The target is a winged helix-turn-helix domain-containing protein from Candidatus Borrarchaeum sp.

Target sequence: MAAVEEIDVSREFRPITVEKKIPPSARVVYDLLKKNGPLTAKDILRQCNLAPRTVRYALKKLLDGELIRRLPNLSDMRQNIYLLREVN

Starting nanobody, numbered sequentially like the target: QVQLVESGGGSVQAGGSLRLSCAASGRTSSIKSMAWFRQAPGKERENVAVIWWYNGITYYAESVKGRFTISRDNAKNTVYLQMNSLKPEDTAVYYCAAGEGNYYDFRLESSYKYWGQGTQVTVSS

Predicted starting complex, target first:
């Protein structure tokens, strides 16, 4: 019995974005930021199975693609806060 | 699904302090952020401060930085706005808001699904 992909209404509104080719690790990080709002790299590491090096790579790809932005964490100046970039 | 009730507004002399409270009830597990907005007479409603639920990160409008502090009491599902060094320009109706989704435009009203009825703050010279 073949697995049947469930129809997702949100998928109908947004086809897979082939023009924005990001690695699977970057999609994981992007989805965490979408779910939780602003996160530090430590927050991201706590929320997924990615190694620190992989998280750094994912963040770089998202920053380079202008899908996220980076702000200083005023509560802990040793860390940056990452959040989704405005889409307009 | 989520109800927000503000309290703590009132009248105060310039230089004084007030603490606003916003109690959330109902299906509060869906809340990802809470914010304070204010609307002065004849002006559009503007963002004052935001707090994100996961890690407690905060944002402040430039006009209130260093004077206002947003905070949360997790046990009570309550958010506070401590307002110090109040100025006549802070006179407005203050609204509590709560959002369930993502946050590109966290300063915009459209990012928040739930709203309180507002509480008046009046600062006199």
């Amino acid at each position: 019995m073949a697995a049947v992909e469930e129809i997702d209404v949100s998928r109908e509104f947004r086809p897979i974005t082939v023009e924005k080719k990001i690695p699977p690790s970057a999609r994981v990080v992007y989805d965490l930021l979408k779910k939780n709002g602003p996160l530090t790299a430590k927050d991201i590491l706590r929320q997924c199975n990615l190694a620190p090096r992989t998280v750094r790579y994912a963040l770089k790809k998202l920053l380079d693609g202008e899908l996220i932005r980076r702000l200083p964490n005023l509560s802990d100046m040793r860390q940056n806060i990452y959040l989704l970039r405005e889409v307009n | 699904q989520v109800q927000l009730v503000e309290s703590g507004g009132g009248s105060v002399q310039a230089g004084g302090s007030l603490r606003l409270s916003c109690a959330a009830s109902g299906r509060t597990s869906s809340i990802k952020s809470m914010a304070w907005f204010r609307q002065a007479p004849g002006k559009e409603r503007e963002n004052v401060a935001v707090i994100w639920w996961y890690n407690g990160i905060t944002y402040y409008a430039e006009s209130v930085k260093g004077r206002f502090t947003i905070s949360r009491d997790n046990a009570k599902n309550t958010v506070y706005l401590q307002m110090n060094s109040l100025k006549p320009e802070d006179t407005a109706v203050y609204y509590c808001a709560a959002g369930e989704g993502n946050y590109y435009d966290f300063r915009l009203e459209s990012s928040y699904k739930y709203w309180g009825q507002g509480t008046q703050v009046t600062v006199s010279s």

All structures and effects on binding are a model's predictions, plausible estimates rather than measurements.

The first mutant combines N55L and I57Y in CDR2 with Y104D in CDR3. N55 hydrogen-bonds to target D43 and the P38 backbone, I57 rests on target P38 and I81, and Y104 on target L84, E86 and V87. Predicted binding is weaker, and the model finds no reliable placement. Leucine cannot make asparagine's side-chain hydrogen bonds, which may contribute.

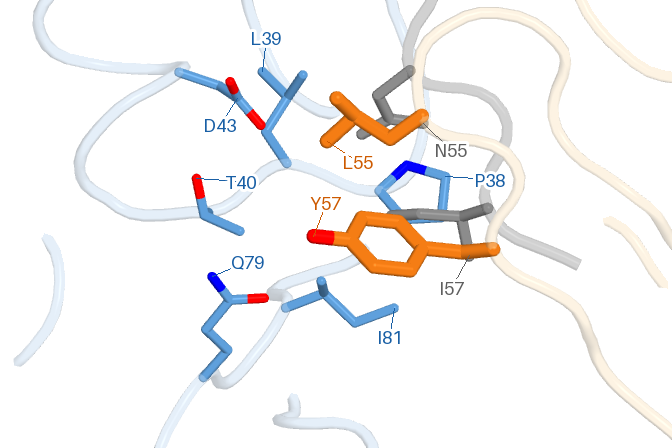
I57Y and N55L near target P38, D43 and I81, with old side chains gray, new ones orange and target residues blue. Dashes in these pictures mark polar contacts in a single prediction; some don't hold up in repeat predictions, and the text doesn't count them.

S33G in CDR1, Y54F and D105S are applied to the starting design. S33 has no stable contact, Y54 lies against target L39, D43 and Q47 and hydrogen-bonds to Q47, and D105 grazes target E86 and N88. The result is weaker predicted binding and an uncertain pose. Removing the tyrosine hydroxyl could cost the Q47 bond.

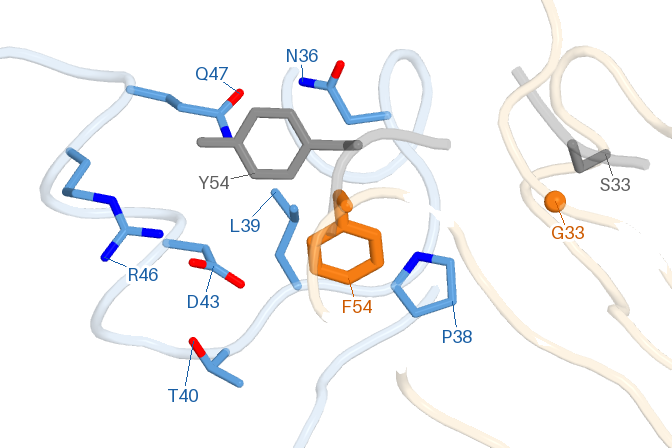
Y54F and S33G near target L39, D43 and Q47.

I57L, D105L and F106L replace the contact with target P38 and I81 and two marginal CDR3 contacts, including that of F106 with target R69 and L83. Predicted binding weakens, with no dependable pose to explain why.

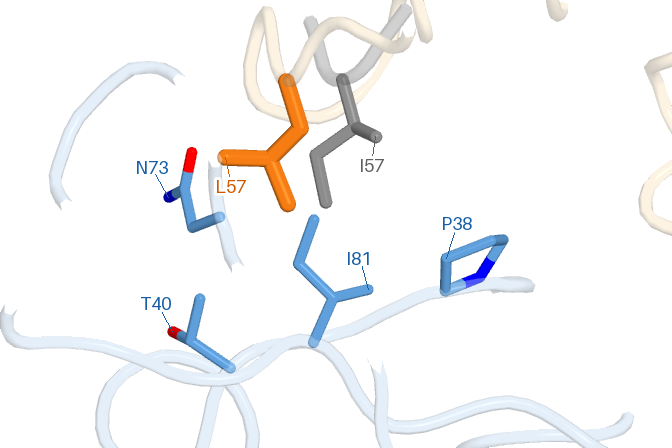
I57L near target P38 and I81.

The next mutant carries I31T, D105S and S111Y. Of the original residues, only D105 reaches the target, lightly, at E86 and N88. Predicted binding is stronger, and this becomes the working design. The binder shifts: S105 hydrogen-bonds to target E86, Y111 brushes it, and T31 stays out of contact. Y54 loses target L39, and Y104 loses E86. Replacing an acid near a glutamate with a neutral hydrogen-bond donor plausibly helps, although D105S was not enough alongside S33G and Y54F.

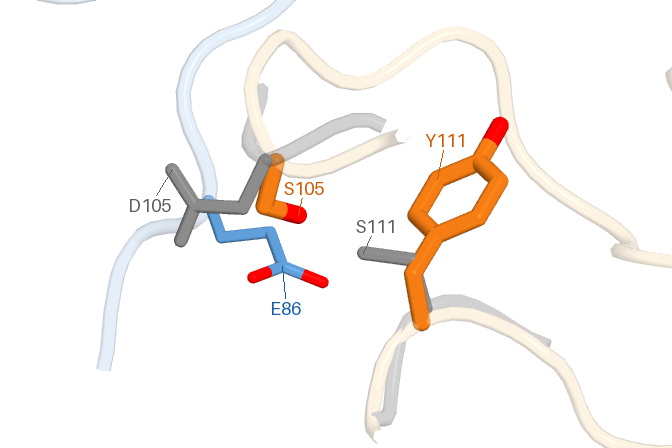
D105S and S111Y beside target E86, with the old binder overlaid on the new pose.

N102D and Y104M both alter CDR3. In the working design, N102 hydrogen-bonds to the target backbone at L33 and K34, lies against G37, and pairs backbone to backbone with L84. Y104 also bonds to that L84 backbone and rests on target R69 and L71. The model predicts weaker binding. D102 only leans on target K34, M104 lies against target F13 and L84, and binder Y103 loses L84. The lost hydrogen bonds probably matter, since aspartate lacks the amide that can donate to backbone carbonyls where the target helix ends.

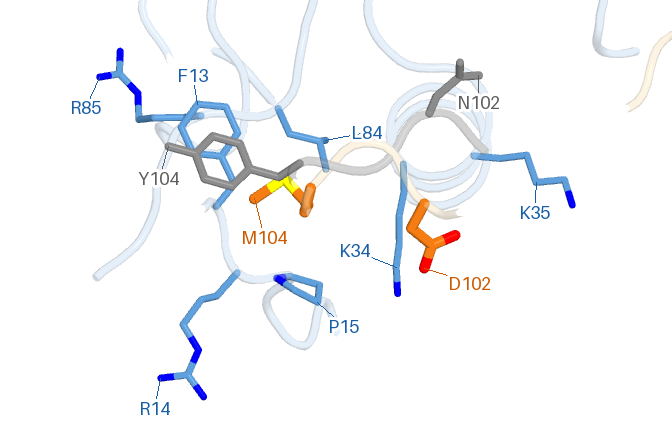
Y104M and N102D near target F13, K34 and L84, with the old binder overlaid on the new pose.

M34Q, W52L and N102G change a CDR1 residue without stable contacts, the CDR2 tryptophan on target P38 and L83, and the asparagine at the helix end. Predicted binding is much weaker, and no trustworthy pose emerges. Leucine offers proline less surface than tryptophan does, and glycine removes the amide, so either could be responsible.

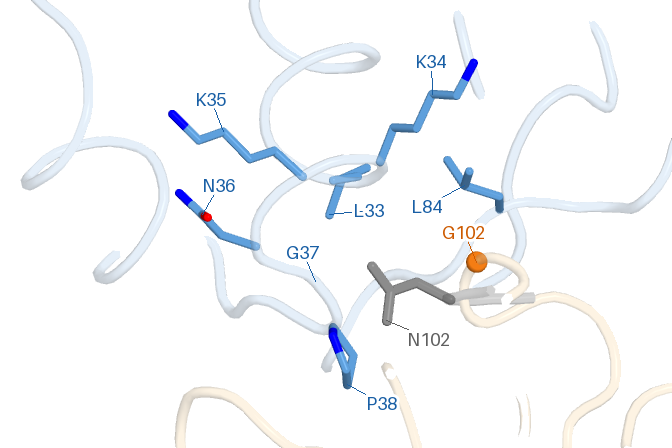
N102G modelled on the working design's pose, near target L33, K34 and G37.

Another mutant joins W52L and N102G, at those same contacts, with E109A, at a CDR3 position that makes no lasting contact. Again predicted binding is far weaker and the placement unresolved. The repetition points to the shared pair without separating its members.

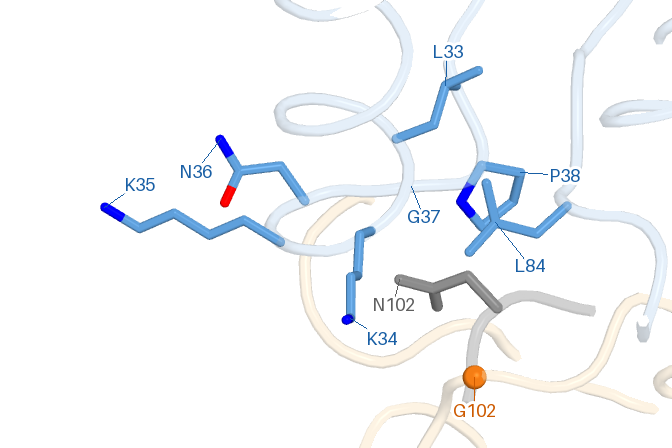
N102G modelled on the working design's pose, beside target L33 to P38.

N55L, N102W and Y103P come next. N55 now bonds only to the target P38 backbone, N102 holds the helix end, and Y103 lies along target L84, R85 and E86. Much weaker binding is predicted, without a credible pose. Both amides disappear, and proline may distort the backbone that pairs with target L84.

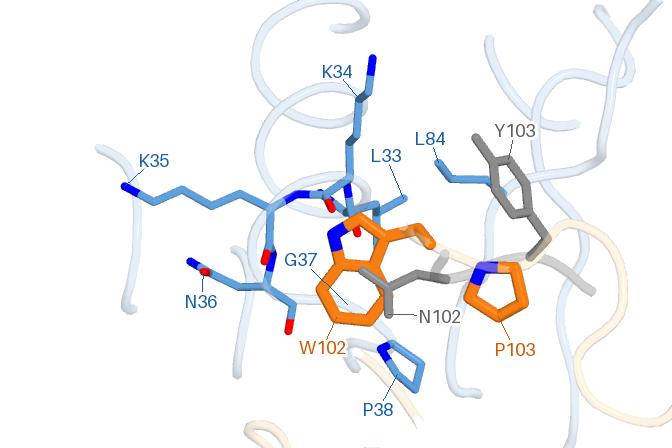
N102W and Y103P modelled on the working design's pose, near target K34 and L84.

K32R, N102D and Y103F alter a CDR1 lysine that hydrogen-bonds to the target K35 backbone, along with the contacts at the helix end and at target L84 to E86. Predicted binding becomes far weaker, and the pose is uncertain. The recurrence of N102D makes it a suspect, though the two conservative changes may add to the loss.

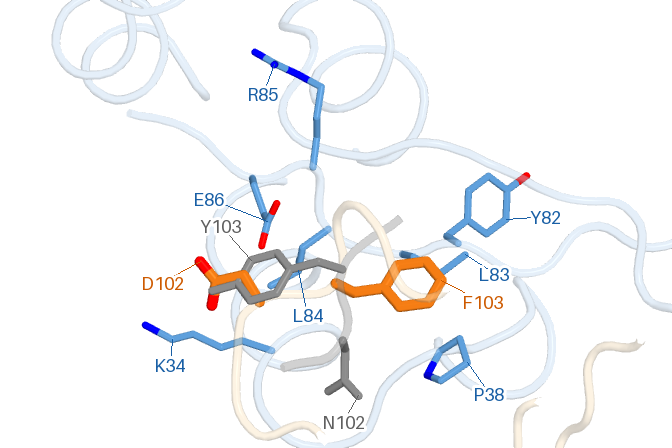
Y103F and N102D modelled on the working design's pose, near target K34 and L84 to E86.

K32T and Y104L replace the lysine reaching target K35 and the tyrosine on target R69 and L71. This pair gives weaker predicted binding and no settled placement. Threonine is probably too short to keep the lysine's hydrogen bond.

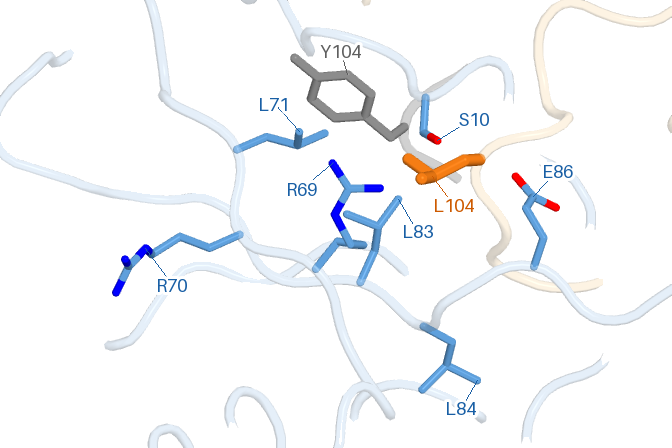
Y104L near target R69, L71 and L84.

K32R is then paired with Y54G, changing the bond to the target K35 backbone and the ring that now rests on target N36. Predicted binding is much weaker, with no reliable pose. Glycine leaves no side chain to cover N36 and may loosen CDR2, but K32R cannot be cleared.

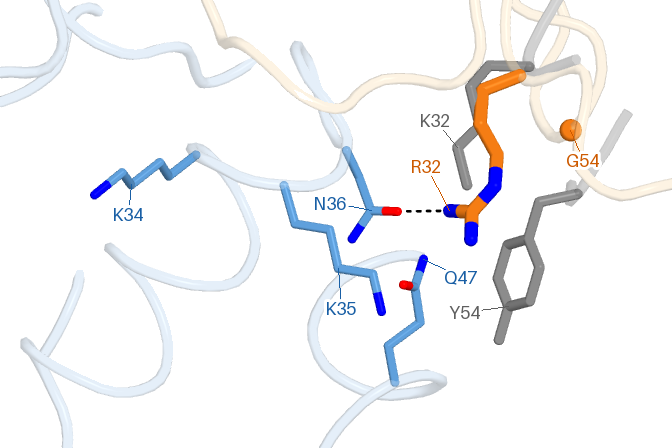
K32R and Y54G near target K35 and N36.

I57P, Y59T and Y111H involve the contact with target P38 and I81, a CDR2 residue without stable contacts, and a light touch on target E86. The prediction is far weaker binding and an undefined pose. Proline may disturb the shape of CDR2.

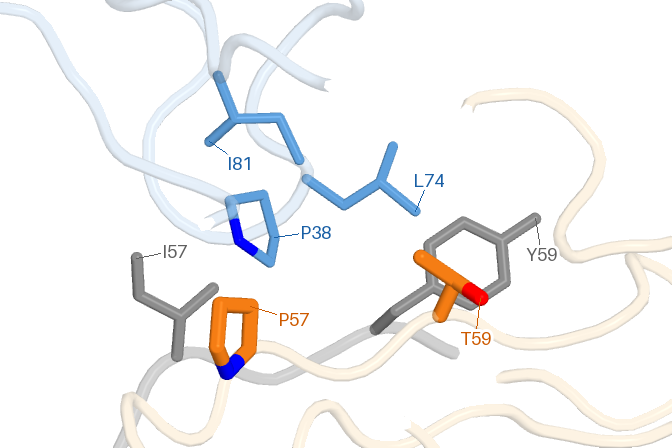
I57P and Y59T near target P38, L74 and I81.

W52Y and Y104L replace the rings on target P38 and L83 and on target R69 and L71. Predicted binding is much weaker, and the binder cannot be placed reliably. Both Y104L mutants lose ground, while the steeper loss here suggests that tyrosine may substitute poorly for W52.

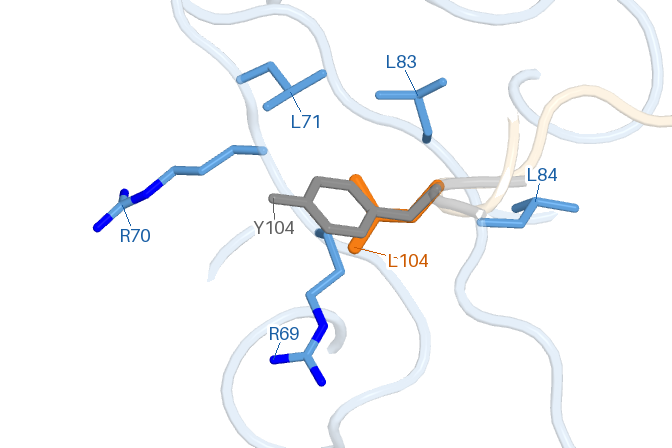
Y104L modelled on the working design's pose, near target R69, L71 and L83.

I57V, N102G and Y103F trim the side chains facing target P38 and I81, the helix end, and target L84 to E86. Far weaker predicted binding follows, with no convincing pose. Every mutant replacing N102 has fared worse, which implicates its amide, although it is never changed alone.

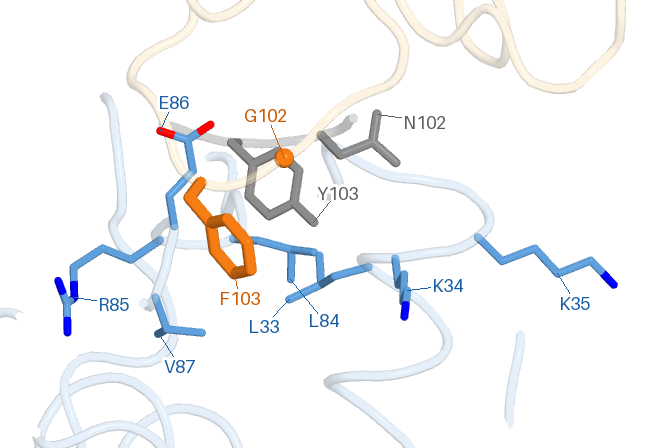
Y103F and N102G modelled on the working design's pose, near target K34, L84 and E86.

I57Y and Y104D are applied together. I57 touches target P38 and I81, while Y104 rests on target R69 and L71 and bonds to the L84 backbone. Predicted binding is stronger, and both changes enter the working design. In a shifted pose, Y57 keeps both contacts and adds a hydrogen bond to target D43. D104 retains the L84 bond, adds one to the target E86 backbone, and lies against target R69, L83 and R85. S105 also packs closer to E86. The new bonds and neighboring arginines may outweigh repulsion between D104 and target E86. The first mutant also held this pair, so N55L may have hurt there, though the background differed.

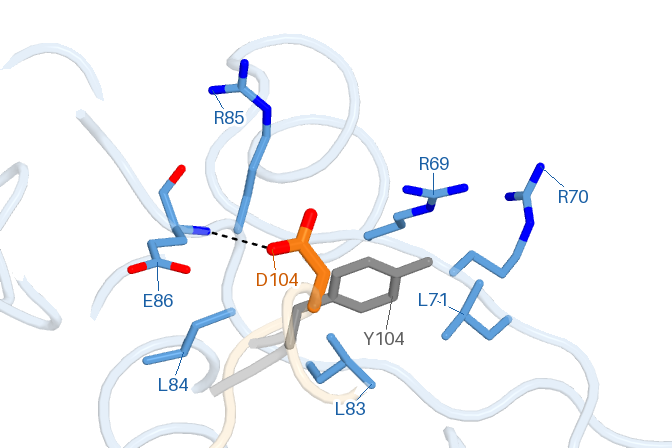
Y104D among target R69, L83, L84, R85 and E86.

D104Q and Y111F change the aspartate beside target R69 and R85 and a tyrosine now without stable contact. The model predicts much weaker binding and gives no firm pose. Glutamine is longer and neutral, so it probably suits this arginine-flanked site less well.

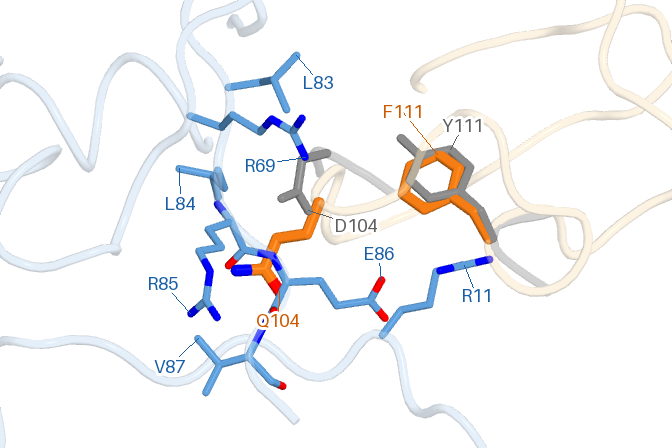
D104Q and Y111F modelled on the working design's pose, near target R69, R85 and E86.

S33R, Y54R and L108I are combined. Of the old residues, only Y54 contacts the target, at N36. Predicted binding strengthens, and all three changes are kept. R54 lies along target K35 and N36 and hydrogen-bonds to N36, despite sharing K35's positive charge. R33 and I108 make no stable contact. As the pose shifts, N55 gains a bond to the target N36 backbone, N102 gains one to the K35 backbone, and Y111 settles on target E86. K32 loses its bond to target K35, and N102 its bonds to target L33 and L84. Arginine's reach and hydrogen bonding may explain the gain, but its contribution is not isolated.

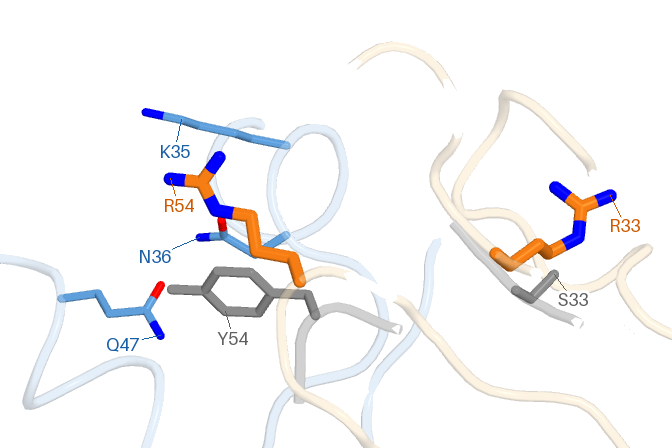
Y54R and S33R near target K35, N36 and Q47.

This mutant is the best overall, carrying I31T, S33R, Y54R, I57Y, Y104D, D105S, L108I and S111Y. Its predicted binding is much stronger than the starting design's, and the modelled interface is moderately confident.

Final sequence: QVQLVESGGGSVQAGGSLRLSCAASGRTSSTKRMAWFRQAPGKERENVAVIWWRNGYTYYAESVKGRFTISRDNAKNTVYLQMNSLKPEDTAVYYCAAGEGNYDSFRIESYYKYWGQGTQVTVSS

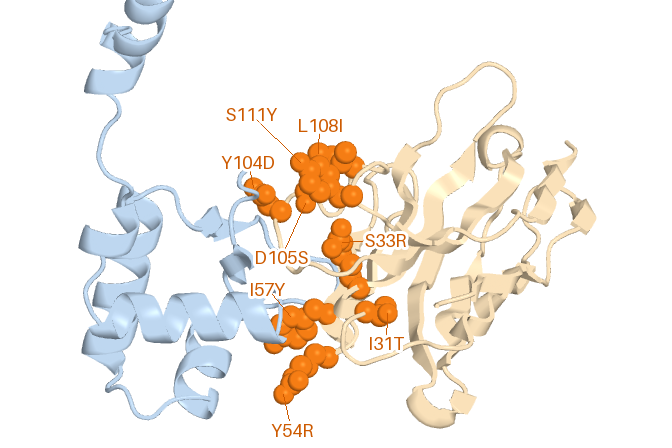
The final complex, with the target pale blue, the binder pale orange and side chains differing from the start as orange spheres.

The predictions favor a binder that holds two neighboring patches, although every mutant combines changes and individual roles remain inferred. Around target K34 to P38, they favor hydrogen-bond donors: the amides of N55 and N102 for exposed backbone, and R54 for the N36 contact. The broad rings of W52 and Y57 cover target P38, with the Y57 hydroxyl well suited to reach target D43.

Along target L83 to E86, they favor aromatic packing from Y103, F106 and Y111, and a small neutral donor such as S105 beside target E86. Position 104 suits a short acid, which in the final model forms a salt bridge with target R69 while bonding to the L84 and E86 backbone. The predictions discourage replacing either asparagine, shrinking W52, placing proline at 57 or 103 or glycine at 54, and putting leucine, methionine or glutamine at 104.